# Nanobody substitutions against a Pseudomonas LysR regulator

The target is a LysR family transcriptional regulator from Pseudomonas viridiflava, and the sequence used may be just one of its domains.

Target sequence: MINHPQHKKYFAMRRLNLNHLHTFSLVIAHGSFSAAAERLHLTQPAVSLQVRQLEDQLNLRLIERVGKRLKPTSAGGALLQHISRTAAVVEDTLL

The binder is a nanobody of 119 residues, starting from: EVQLVESGGGLVQPGGSLRLSCAASGFPFEYFRMSWVRQAPGKGLEWVSYIMPKGDKTNYADSVKGRFTISRDNSKNTLYLQMNSLRAEDTASYYCARLEFFFLSFDVWGQGTLVTVSS

The site is mostly helical, taking in the target's stretches L18 to H30 and G77 to L95, along with R39 and P72. At the start, the binder's CDR1 lies against the target's A29, P72 and L80, CDR2 follows the helix from Q81 to D92, and CDR3 reaches toward L21, H22 and I83. Numbering runs sequentially along each chain and follows no antibody scheme.

All structures and outcomes here are computed, not measured. Each variant changes the binder and is compared with the incumbent, the best design so far.

## M52Y and F102Y

Does binding survive M52Y and F102Y intact? No, it is predicted to weaken, and the starting design stays. In CDR2, M52 rests on the target's S84, R85 and A88, while F102 in CDR3 touches the target's L21, H22 and I83. The variant has no reliable modelled pose, so neither tyrosine can be singled out.

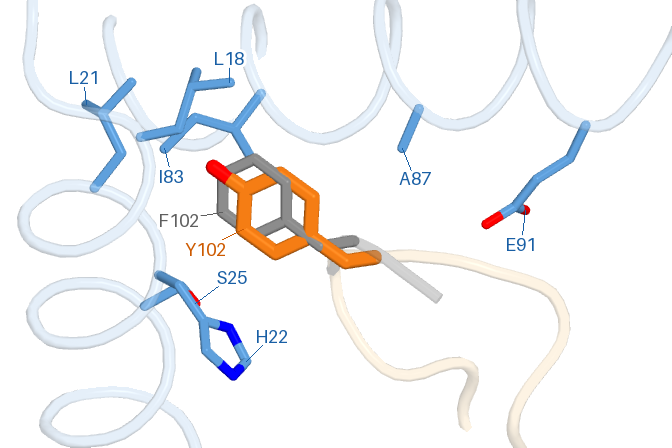
F102Y near the target's L21, H22 and I83, with the old side chain gray, the new one orange and target residues blue. Dashes in these pictures mark polar contacts in a single prediction; the discussion ignores those that don't recur across predictions.

## F103L

Does F103L leave binding unchanged? Yes, the prediction is about the same, and the substitution is not kept. This CDR3 phenylalanine only grazes the target's H22 and E91, and leucine grazes E91. The ring apparently has little to lose in this design.

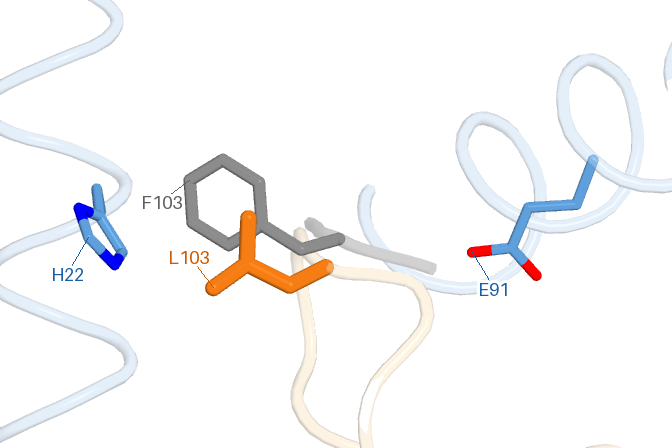
F103L beside the target's H22 and E91.

## F101S

Does F101S favour or disfavour binding? It favours predicted binding and makes a new incumbent. The CDR3 ring lies against the target's S25, L80 and I83, whereas serine hydrogen-bonds to H22 and S25. The binder's F102 also gains contact with the target's A87, so the smaller residue may let the loop settle differently.

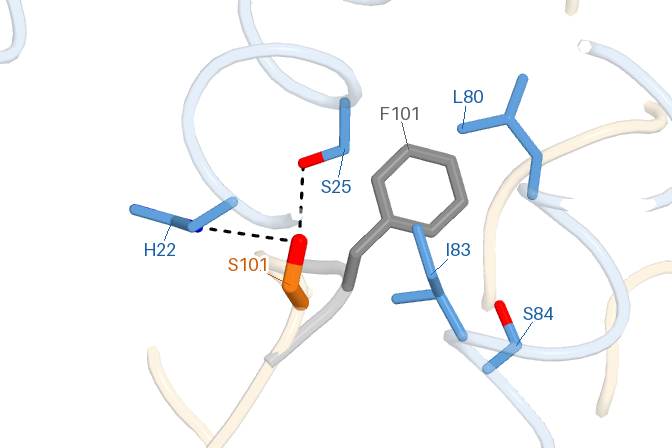
F101S with the target's H22, S25, L80 and I83.

## M52Y

Is binding intact after M52Y alone? No, it weakens in the model, and methionine stays. Tyrosine keeps the target's R85 and A88 but loses S84. The binder's K57 also gives up its salt bridge to the target's D92, suggesting that a rigid ring fits this helix less well than a flexible chain.

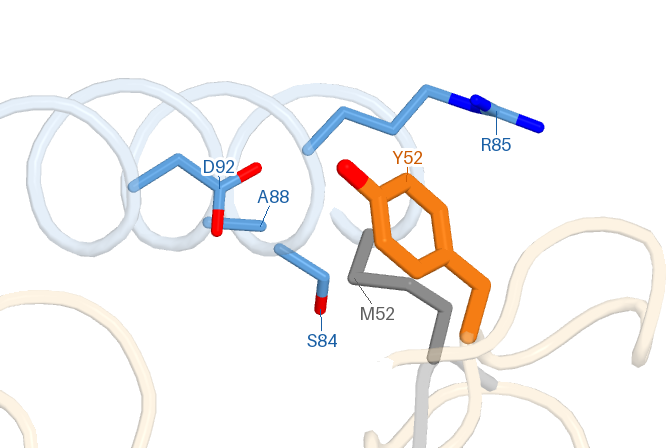
M52Y with the target's S84, R85, A88 and D92.

## L104N

Is binding the same with L104N? No, predicted binding goes down, and the variant is dropped. This CDR3 leucine touches the target's E91 and L95, and its backbone hydrogen-bonds to E91. Asparagine still touches E91 but loses L95 and bonds to the backbone of A87 instead. The binder's S101 loses its bonds to the target's H22 and S25, so the shorter, polar residue may shift the loop.

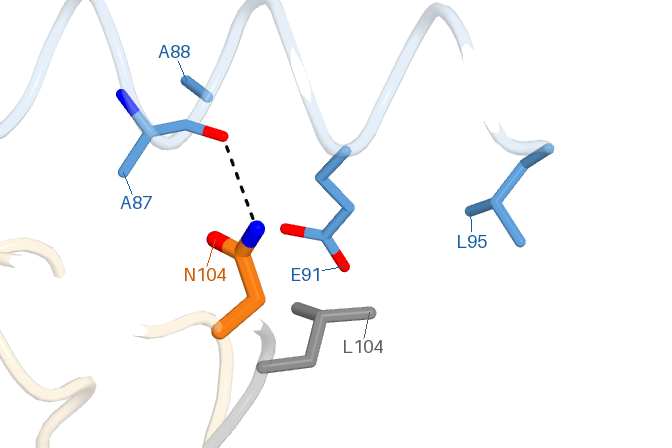
L104N with the target's A87, E91 and L95.

## M52E

Does M52E help or hinder binding? It strongly hinders predicted binding and is discarded. Methionine's place on the target's S84, R85 and A88 gives way to no dependable pose at all. Glutamate might seem a partner for R85, but the cost of burying a charge could outweigh that attraction.

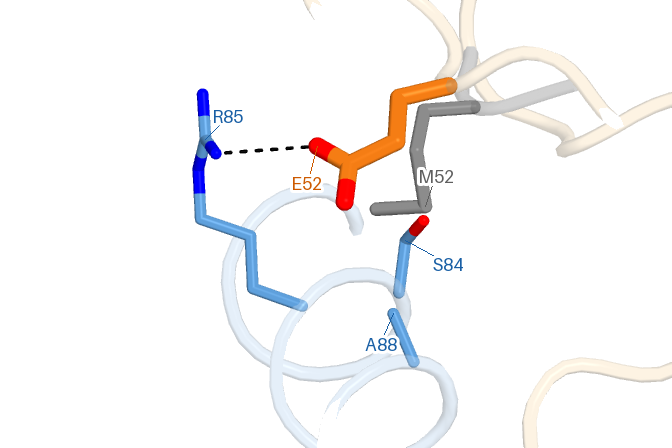
M52E with the target's S84, R85 and A88.

## F103H and F106Y

Does binding withstand F103H and F106Y? No, it is predicted to weaken, and neither is kept. The incumbent's F103 hydrogen-bonds through its backbone to the target's E91, while histidine merely brushes H22. The binder's S101 also loses its hydrogen bonds. Position 106, also in CDR3, has no steady target contact with either ring, so suspicion falls on histidine, although the pair cannot be separated.

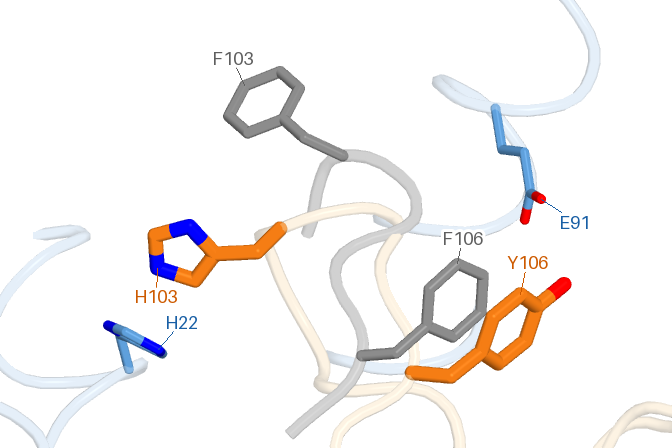
F103H and F106Y, shown with the target's H22 and E91.

## P53V

Does P53V leave binding as it is? No, computed binding falls, and proline stays. In CDR2, proline sits against the target's Q81 and S84, but valine reaches only Q81. Proline's constrained backbone may help hold the turn against the helix.

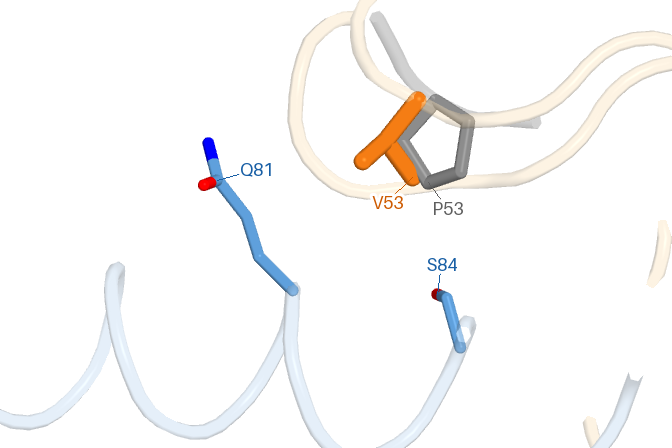
P53V beside the target's Q81 and S84.

## S101I, F102E and F103I

Do S101I, F102E and F103I favour or disfavour binding? They disfavour it in the prediction and are set aside. I101 trades serine's hydrogen bonds for packing on the target's S25, L80 and I83. E102 hydrogen-bonds to the target's H22 and keeps I83 but loses A87, while I103 lacks the backbone bond to E91. A charge beside a hydrophobic patch may be costly, but no single substitution can be blamed.

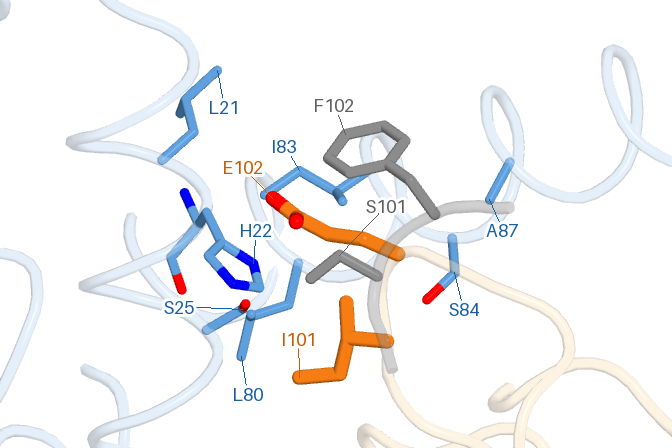
S101I and F102E with the target's H22, S25, L80, I83 and A87.

## Y50P

Does binding survive Y50P intact? No, it is expected to weaken, so tyrosine stays. This CDR2 tyrosine hydrogen-bonds to the target's D92, which proline's side chain cannot do. The binder's P50 and W47 pick up the target's L95, but M52 loses A88, and the new packing seems a poor exchange.

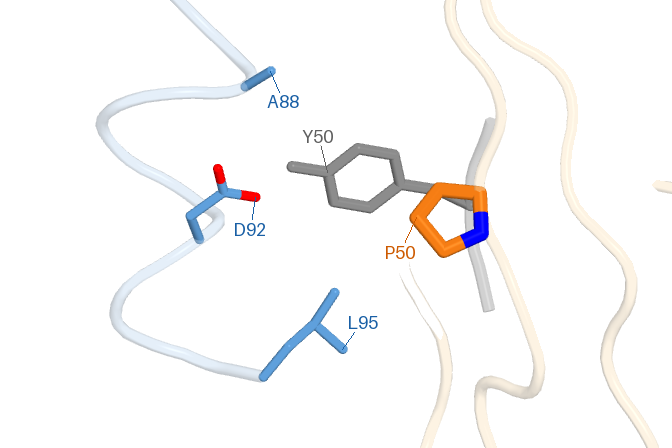
Y50P with the target's A88, D92 and L95.

## N59S

Does N59S leave binding unchanged? Yes, it is about level in the model, and the incumbent stands. Asparagine and serine each hydrogen-bond from CDR2 to the target's D92, so either small polar side chain appears to serve.

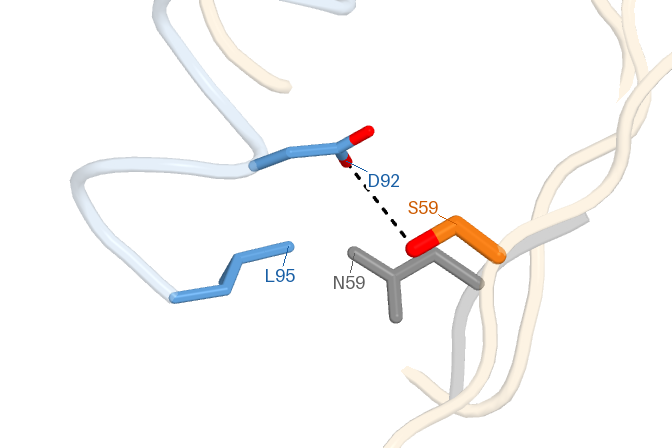
N59S near the target's D92 and L95.

## F103Q

Is F103Q good or bad for binding? It disfavours predicted binding and is not kept. Glutamine makes only glancing contact with the target's E91, without the backbone bond that F103 makes, and the binder's S101 lets go of the target's H22. Since leucine is tolerated in the starting design, a hydrophobic residue here may help position the loop.

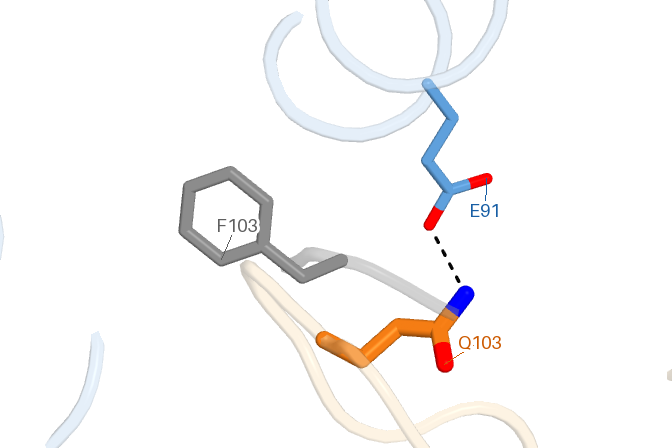
F103Q beside the target's E91.

## N59T, E100V and L104R

Does binding hold up under N59T, E100V and L104R? Yes, and it is predicted to improve, so all three enter the incumbent. In CDR3, V100 gives up glutamate's salt bridge with the target's R39 and packs against S25, L26 and A29. R104 keeps the backbone bond to the target's E91 but loses L95, and T59 only skims D92. The binder's D107 gains a hydrogen bond to the target's H30, while S101 loses its bond to S25. Valine's nonpolar packing is a plausible contributor, but the credit belongs to the group.

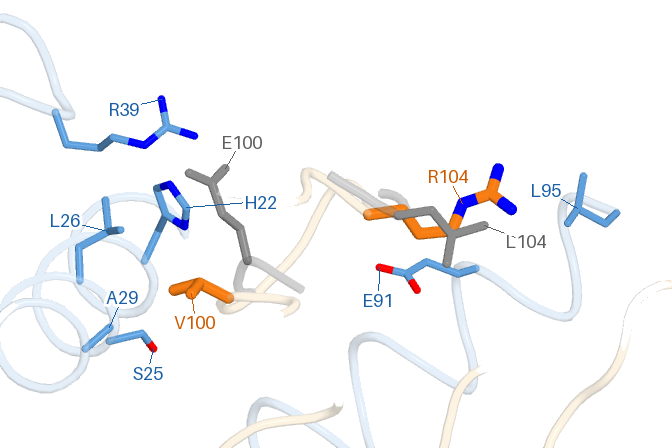
E100V and L104R with the target's S25, L26, A29, R39, E91 and L95.

## F102L and R104N

Is binding unaffected by F102L and R104N? No, predicted binding drops sharply, and both are rejected. F102 now sits among the target's L18, L21, I83, T86 and A87, and leucine keeps all but L21. N104 still bonds to the target's E91, but the backbone bonds to it from the binder's 103 and 104 disappear. Poorer filling and a shifted loop may combine, though these modest changes hardly explain so large a loss.

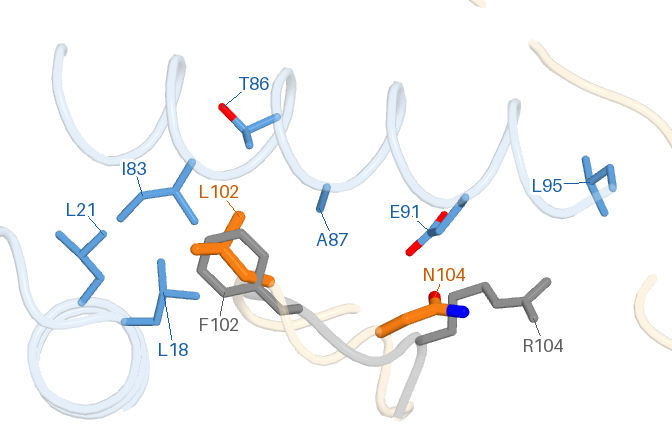
F102L and R104N with the target's L18, L21, I83, A87 and E91.

## Y50A, M52Y and K54Q

Do Y50A, M52Y and K54Q favour or disfavour binding? The model says they disfavour it, and the incumbent stays. Alanine loses Y50's hold on the target's A88 and D92, and Y52 again misses S84. Q54, also in CDR2, keeps the target's Q81 while removing a positive charge close to R85. Any relief from that repulsion seems too small to offset the losses.

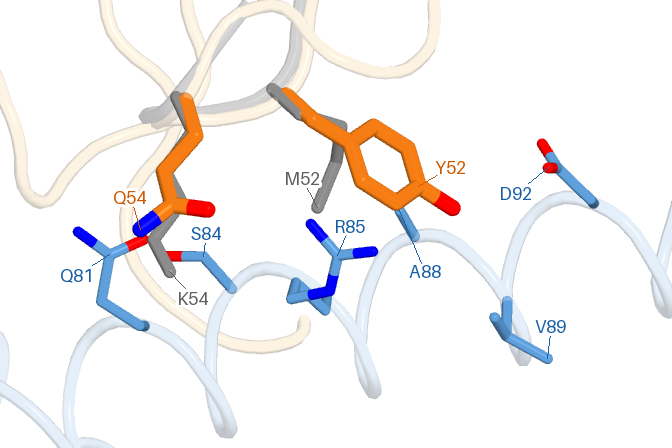
M52Y and K54Q with the target's Q81, S84, R85 and A88.

## S101F and R104N

Does binding come through S101F and R104N intact? Yes, it is predicted to be about the same, and the pair is not adopted. Where serine hydrogen-bonds to the target's H22, phenylalanine packs against L18, L21, H22 and I83, taking over L18, L21 and I83 from the binder's F102. N104 leaves the target's E91 and scarcely meets H22. A gain and a loss may be cancelling.

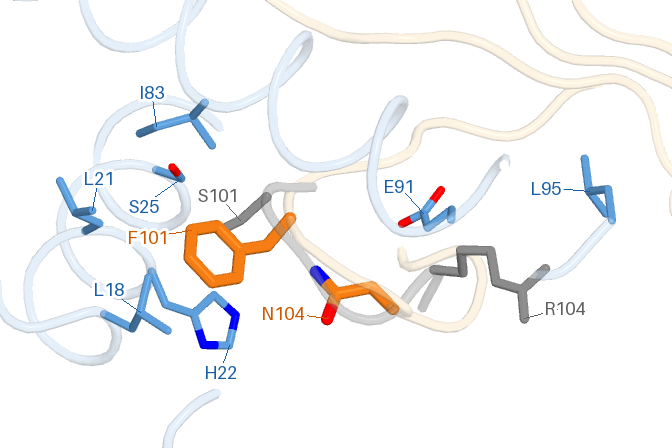
S101F and R104N with the target's L18, L21, H22, I83 and E91.

## M52L

Does M52L leave binding unchanged? No, computed binding goes up, and leucine joins the incumbent. It contacts the target's R85, without methionine's S84 and A88, while the binder's D56 gains a salt bridge to R85. Tyrosine also loses S84 yet fares worse, so that contact cannot be the whole explanation. A compact aliphatic side chain may let the surrounding charges pair more easily.

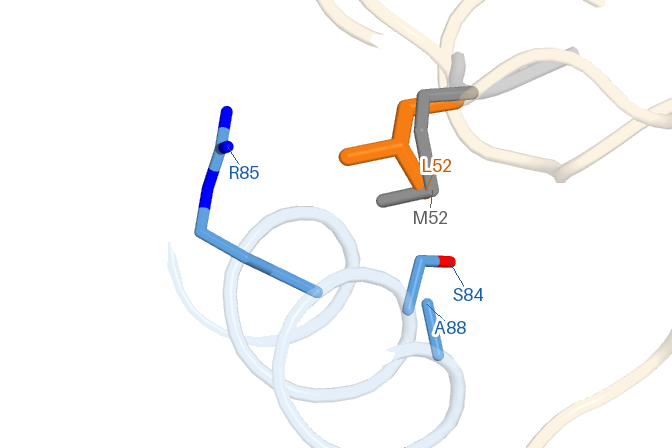
M52L with the target's S84, R85 and A88.

## F27N and R33Q

Do F27N and R33Q help or hurt binding? They are predicted to hurt it and are left out. In CDR1, position 27 only brushes the target's A29 with either residue. R33 rests on the target's S84 and forms a salt bridge with E91, whereas glutamine offers only a hydrogen bond to E91. The binder's E30 also loses its backbone bond to the target's Q81. The missing charge is a likely cause, though it is not tested alone.

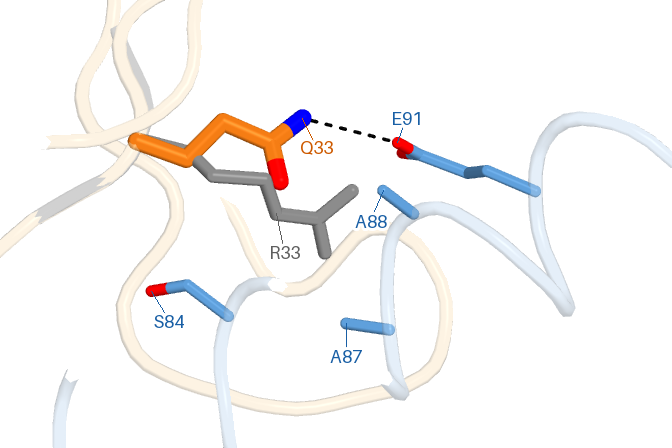
R33Q with the target's S84 and E91.

## S101F and F106Y

Does binding survive S101F and F106Y intact? Yes, and it improves in the prediction, so both are kept. F101 again replaces serine's bond to the target's H22 with packing on L18, L21, H22 and I83. The binder's F102 cedes L18, L21 and I83, F103 gains packing on the target's E91, and Y106 makes no steady target contact. The restored ring occupies a different spot from the starting design's F101, which may explain why removing it is favoured earlier. An indirect contribution from Y106 remains possible.

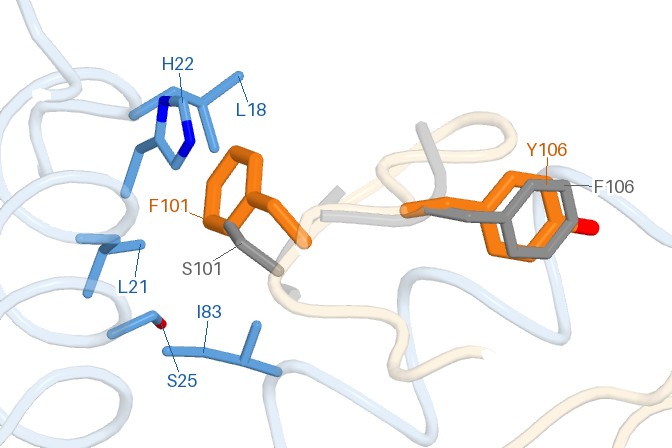
S101F and F106Y, shown with the target's L18, L21, H22 and I83.

## The resulting design

This last variant is the best overall, with a confidently modelled interface and predicted binding far better than the start's. Its net substitutions are M52L, N59T, E100V, L104R and F106Y.

Final sequence: EVQLVESGGGLVQPGGSLRLSCAASGFPFEYFRMSWVRQAPGKGLEWVSYILPKGDKTTYADSVKGRFTISRDNSKNTLYLQMNSLRAEDTASYYCARLVFFFRSYDVWGQGTLVTVSS

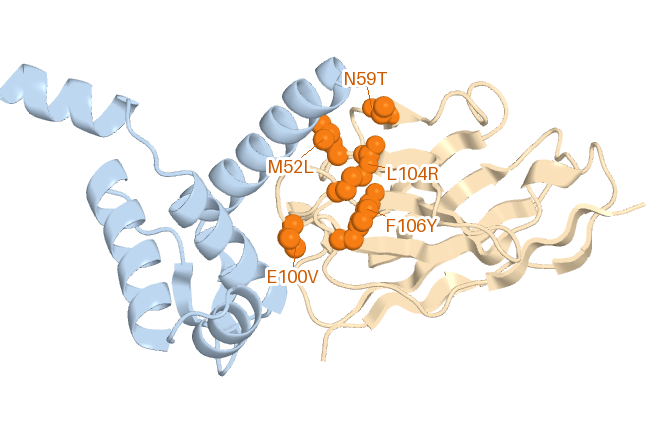
The final complex, with the target pale blue, the binder pale orange and side chains that differ from the start as orange spheres.

## What does this target want from a binder?

The predictions favour a hydrophobic CDR3. In the final model, V100 meets the target's L26, F101 covers L18, L21, H22 and I83, F102 lies on T86 and A87, and F103 reaches V90, E91 and L94. The choice at 101 appears to depend on the surrounding residues, with serine favoured early and phenylalanine present in the best design.

Along the target's Q81 to D92 helix, they favour leucine at binder position 52 and proline at 53, surrounded by polar partners: R33 for the target's E91, D56 for R85, and Y50 and K57 for D92. Binder position 59 tolerates small polar residues. The binder's Y31 and F32 add aromatic packing near the target's P72 and A29, respectively.

The predictions argue against tyrosine or glutamate at 52, replacing Y50 or P53, and polar residues at 103. With less certainty, they also discourage asparagine at 104, replacing F102, and removing R33's charge.